The starting design was a 115-residue nanobody (VHH) that sat against a bacterial DUF427 domain-containing protein, reaching a patch of strands and loops with all three of its CDRs. The structures and outcomes described here were all computed, and none was measured in a laboratory.

Target sequence: MTTATWNGTVIAESDDIVTVEGNAYFPRASVREDVLRPSGTHTVCPWKGTASYLSLEVDGQVNTDAAWFYPEPKDAAKEITDRVAFWKGVEVR

Starting nanobody, numbered sequentially along the chain: QLQLVESGGGLVQAGGSMRLSCAASRNSGNRFMGWHRQAPGKQRELVAKIFDGFTDYADSVKGRFTISRDNTKNTVYLQMNSLKVEDTAVYYCAAYDDPGRPGYWGQGTQVTVSS

Binder Phe32 in CDR1 lay against target Thr43, Tyr53 and Trp87. In CDR2, Lys49 and Phe54 also met target Trp87, and Phe51 rested on target Thr41. CDR3 residues Asp97 to Arg101 ran across a surface that combined the target's aromatic Tyr53, Trp68 and Tyr70 with its charged Glu21 and Lys48. Each mutant was made from, and compared with, the best design so far, termed the reference.

D98I weakened predicted binding. Binder Asp98 had formed a salt bridge with target Lys48 and hydrogen bonds with target Trp68 and Tyr70. Isoleucine can make neither, which probably explains why the mutant had no reliable pose.

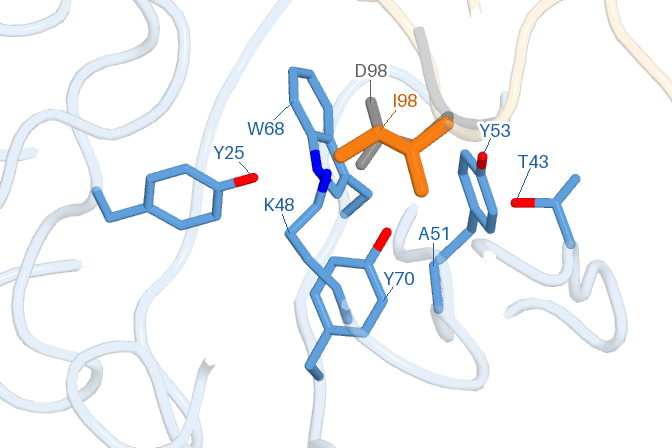
D98I laid onto the reference pose near target Lys48, Trp68 and Tyr70, with the old side chain gray, the new one orange and target residues blue. Only one of the repeated predictions is pictured each time, with dashes for its possible hydrogen bonds; the text counts only contacts that most of the models share.

Given F32V/R101D, the model expected improved binding. Binder Arg101 had paired with target Glu21 while lying near the like charge of Lys48; Asp101 reversed this, pairing with Lys48 while lying near Glu21. The smaller Val32 kept only the contact with target Trp87, which binder Phe51 now reached as well. The two contributions could not be separated, and both substitutions were carried into the new reference.

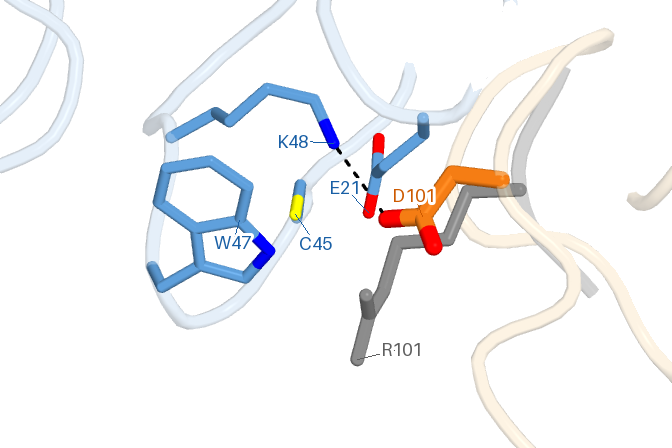
R101D beside target Glu21 and Lys48.

When P99I was introduced, the predicted complex was far weaker. Binder Pro99 had nestled among target Tyr53, Trp68 and Trp87, whereas the mutant could not be placed with confidence. Proline stacks well on aromatic rings and restrains the backbone, and a branched side chain may have disturbed both roles.

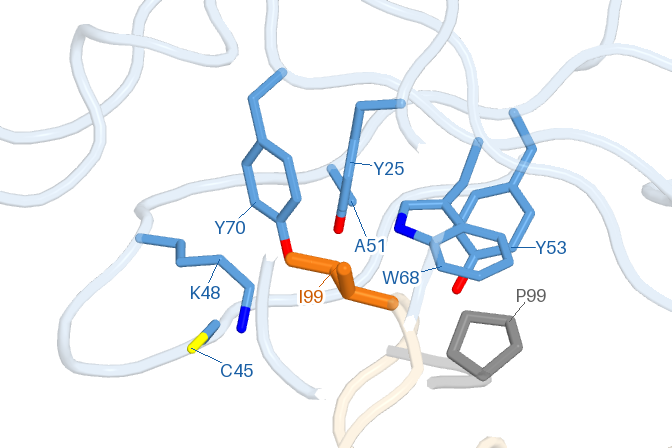
P99I laid onto the reference pose near target Tyr53, Trp68 and Tyr70.

According to the structural model, P99A decreased binding, though less severely than isoleucine had. Binder Ala99 retained all three aromatic contacts and added a backbone hydrogen bond to target Tyr53. A small residue thus appeared to fit, but without replacing the shape or rigidity of the proline ring.

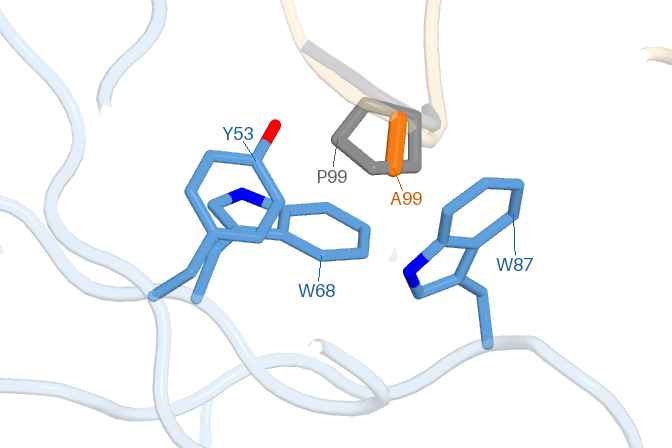
P99A among target Tyr53, Trp68 and Trp87.

With F54T/P99L, the nanobody was predicted to bind much worse. Binder Phe54 had covered target Trp87 and Lys88, and threonine offers much less surface for this, while leucine removed the proline from its aromatic cluster. No dependable pose emerged, and either change could have been responsible.

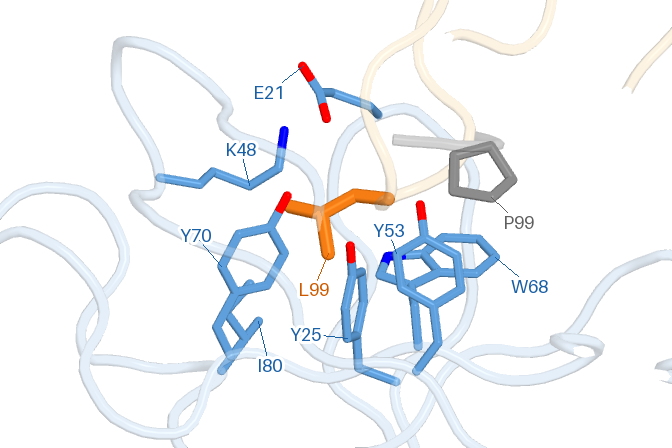
P99L laid onto the reference pose near target Tyr53, Trp68 and Tyr70.

Under F54I/D101Q, computed affinity moved sharply downward. The binder gave up both the ring that lay on target Trp87 and Lys88 and the charge that paired with target Lys48. Its placement became uncertain, and the cost could not be divided between the two losses.

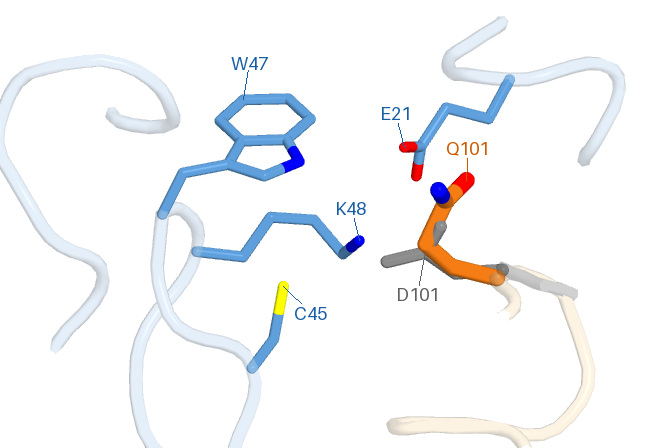
D101Q beside target Glu21 and Lys48.

N30I greatly weakened predicted binding. Asn30 in CDR1 had only grazed target His42 and Thr43, yet the mutant had no well-defined pose. Such light contacts did not explain so large a loss.

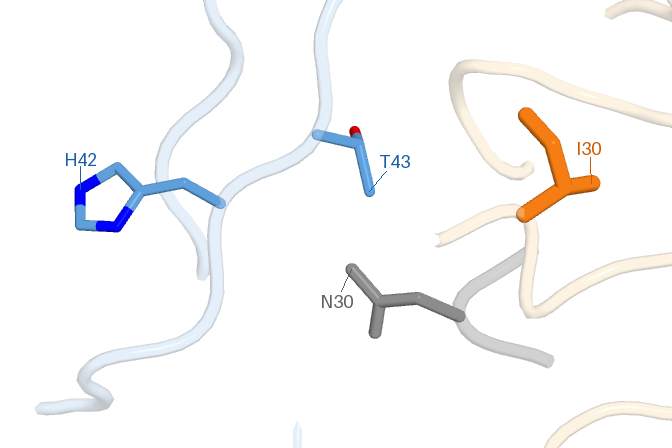
N30I laid onto the reference pose near target His42 and Thr43.

Given G100F, the model expected much diminished binding. The backbone of binder Gly100 had hydrogen-bonded to target Asn23, and with phenylalanine no convincing arrangement was found. Glycine permits turns and close approaches that other residues resist, and CDR3 may have needed that freedom.

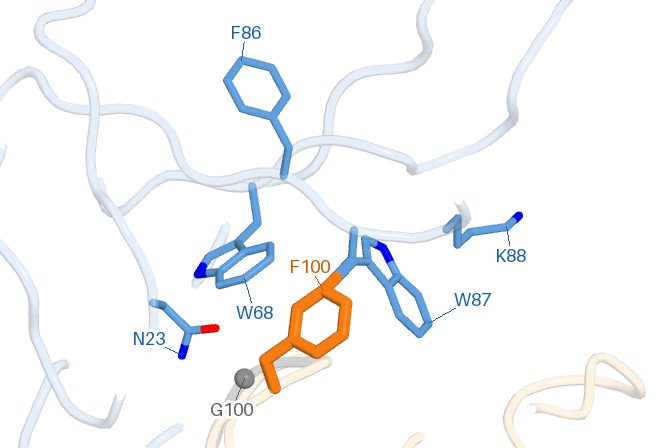
G100F near target Asn23, Trp68 and Trp87.

When F54D/P99Y was introduced, the modelled complex was far weaker. A charge replaced the binder ring lying on target Trp87 and Lys88, and a bulky phenol replaced the compact proline. Either could have disrupted packing, but the pose was too uncertain to tell.

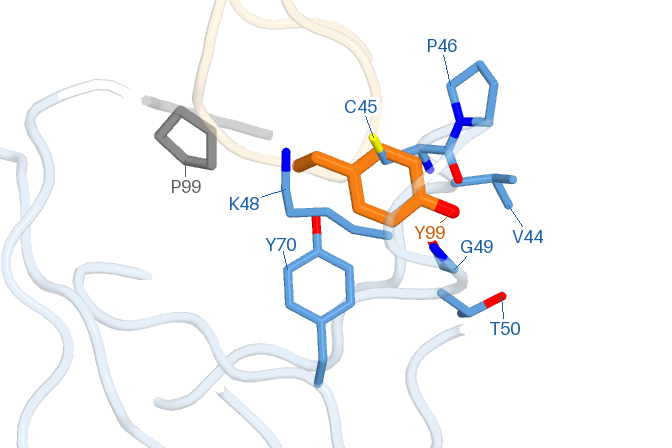
P99Y laid onto the reference pose near target Cys45, Lys48 and Tyr70.

According to the structural model, D97F increased binding. Like the aspartate before it, binder Phe97 made a backbone hydrogen bond to target Thr43 and leaned on target Cys45 and Pro46. These two nonpolar residues probably suited a phenyl ring better than a carboxylate, which is costly to withdraw from water. Binder Phe51 also gained a contact with target Asp65, and the mutant became the reference.

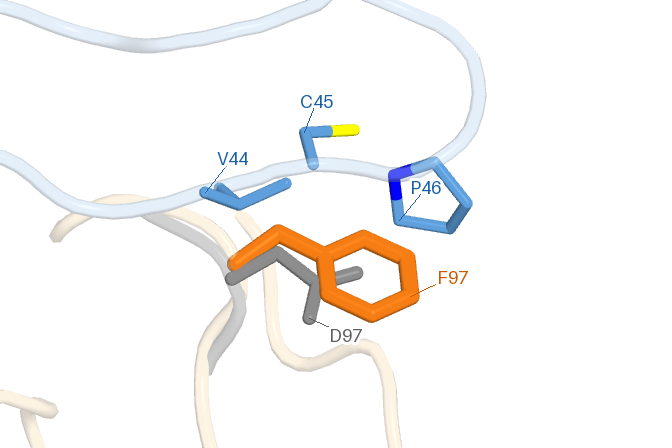
D97F against target Val44, Cys45 and Pro46.

With V32K, the nanobody was predicted to bind much worse. Binder Val32 had pressed against target Trp87, whereas Lys32 merely brushed target Thr43 and Tyr53. Binder Phe51 also lost its contact with target Asp65. A long, charged side chain seemed a poor substitute for nonpolar packing on the indole.

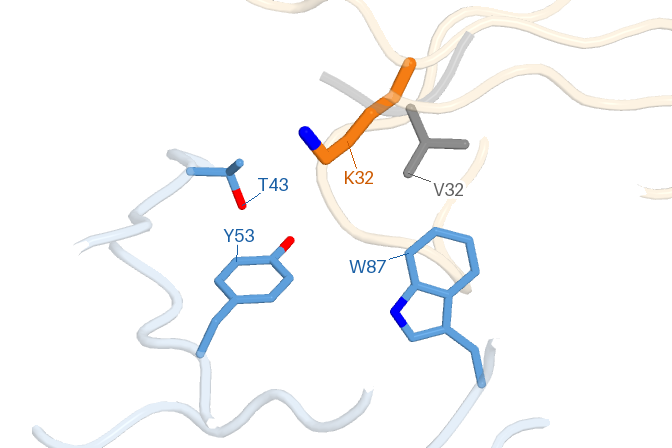
V32K near target Thr43, Tyr53 and Trp87.

Under P99K, computed affinity fell steeply. No reliable pose replaced the one in which the proline had met target Tyr53, Trp68 and Trp87. Although lysine can interact favorably with aromatic rings, it was presumably too long and flexible here.

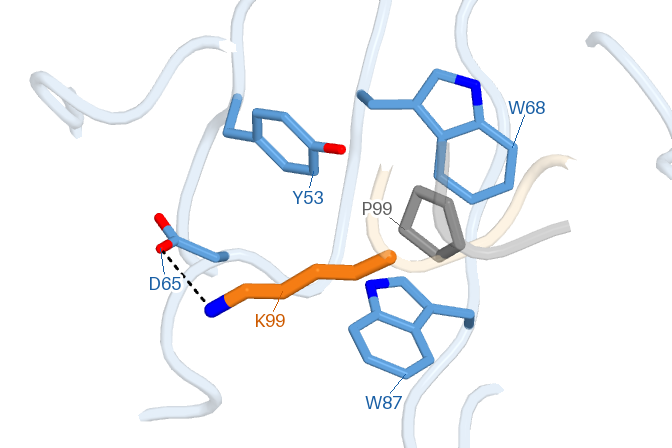
P99K near target Tyr53, Asp65, Trp68 and Trp87.

P99V/G100L severely weakened predicted binding. It altered both the residue seated in the target's aromatic cluster and the one bonded to target Asn23, and the binder could not be positioned with confidence. This agreed with the earlier single substitutions at both positions, without showing which mattered more.

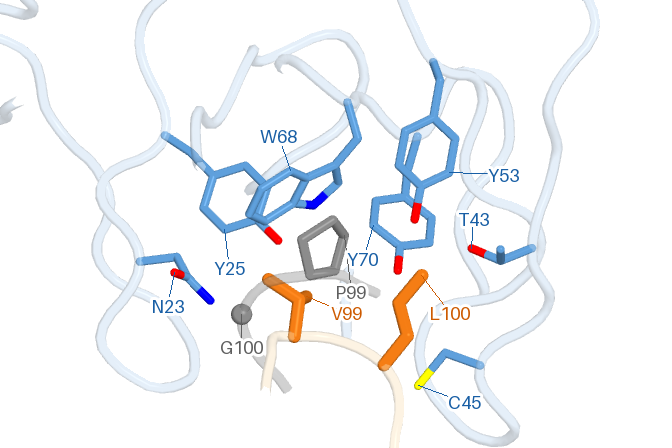
P99V/G100L near target Asn23, Tyr53 and Trp68.

Given F51Y, the model expected improved binding. Tyr51 in CDR2 preserved the packing of phenylalanine against target Asp65 and Trp87 and added a hydrogen bond to Asp65. The gain most likely came from the hydroxyl, which offered the carboxylate a donor without sacrificing the ring. This mutant became the reference.

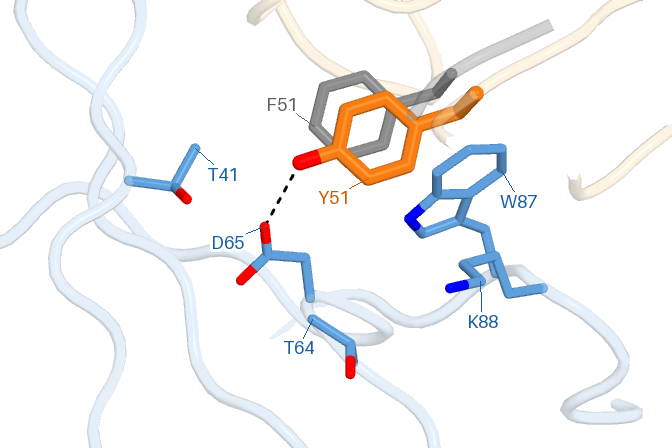
F51Y beside target Asp65 and Trp87.

When R31W/P99L was introduced, the predicted complex was much weaker. Arg31 in CDR1 had made only glancing contact with target Thr43 and Val44, and the mutant had no trustworthy pose. Loss of the binder's well-packed Pro99 was a plausible cause, although the tryptophan may have contributed.

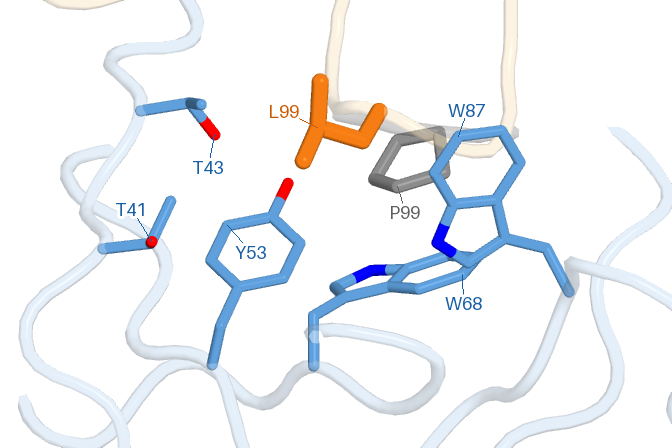
P99L near target Tyr53, Trp68 and Trp87.

According to the structural model, F97D/D98I greatly decreased binding. It returned a carboxylate to the position facing target Cys45 and Pro46 and removed the one that engaged target Lys48, Trp68 and Tyr70. The pose was unresolved, but each incoming residue had already proved less favorable in a single comparison.

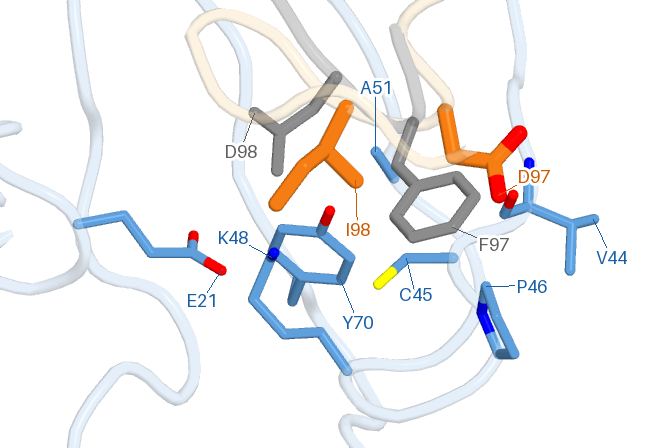
F97D/D98I laid onto the reference pose near target Cys45, Pro46, Lys48 and Tyr70.

With G100D, the nanobody was expected to bind far worse. Binder Asp100 touched target Asn23 and Trp68, but the backbone hydrogen bond to Asn23 disappeared. Making room for a side chain may have displaced the loop.

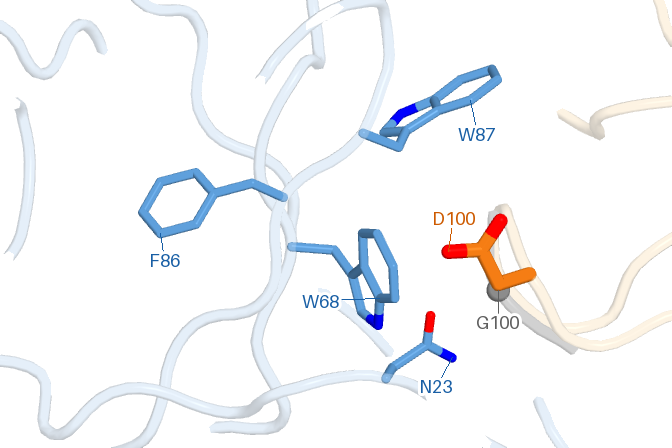
G100D beside target Asn23 and Trp68.

Under R31Y/F97Q, computed affinity dropped sharply. Binder Tyr31 made no lasting contact, whereas arginine had skimmed target Thr43 and Val44. Binder Gln97 kept the backbone bond to target Thr43 and the contacts with Cys45 and Pro46. A polar amide may have suited that patch poorly, but the contacts changed little and neither substitution was tested alone.

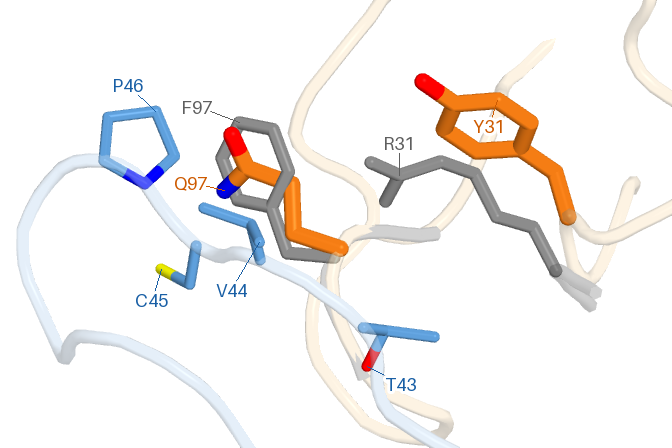
R31Y/F97Q near target Thr43, Val44, Cys45 and Pro46.

G100F, repeated on the current reference, again greatly weakened predicted binding. This time a pose was obtained, with binder Phe100 against target Asn23 and Trp68 and the backbone hydrogen bond to Asn23 missing. Aspartate had behaved alike, suggesting that added bulk mattered more than its chemistry.

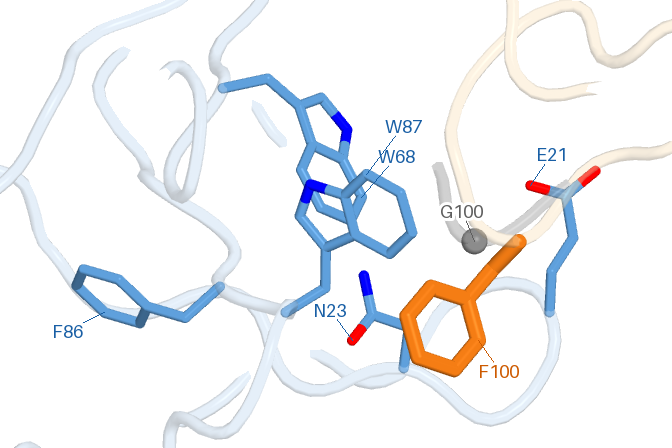
G100F near target Asn23, Trp68 and Phe86.

The best design overall was F32V/F51Y/D97F/R101D, which ranked far above the starting nanobody and had a confidently predicted interface.

Final sequence: QLQLVESGGGLVQAGGSMRLSCAASRNSGNRVMGWHRQAPGKQRELVAKIYDGFTDYADSVKGRFTISRDNTKNTVYLQMNSLKVEDTAVYYCAAYFDPGDPGYWGQGTQVTVSS

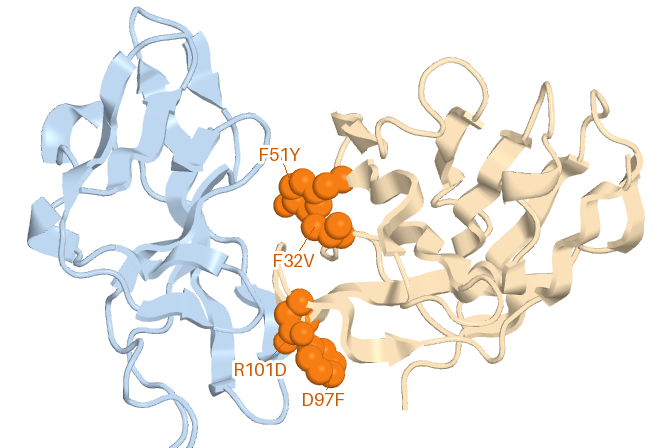
The final complex, with the target pale blue, the binder pale orange and the side chains that differ from the start as orange spheres.

Taken together, the predictions favored a closely fitted CDR3. It did best with a hydrophobic ring at position 97 over target Cys45 and Pro46, and with Asp98 engaging target Lys48, Trp68 and Tyr70. Binder Pro99 was preferred among target Tyr53, Trp68 and Trp87, as was Gly100 for its backbone bond to target Asn23. Binder Asp101 gave target Lys48 a second acidic partner, although its benefit was seen only together with Val32.

Around target Trp87, the favored binder presented a small nonpolar Val32, the untested Lys49, and aromatic rings at 51 and 54, with Tyr51 also hydrogen-bonding to target Asp65. Support for binder Phe54 was indirect, since it was never changed alone. Binder Asn30, which bonded to the backbone of target His42 in the final model, was also worth keeping. The predictions argued against replacing the binder's Pro99 or Gly100, removing the carboxylate at 98, or placing isoleucine at 30, lysine at 32 or an acid at 97.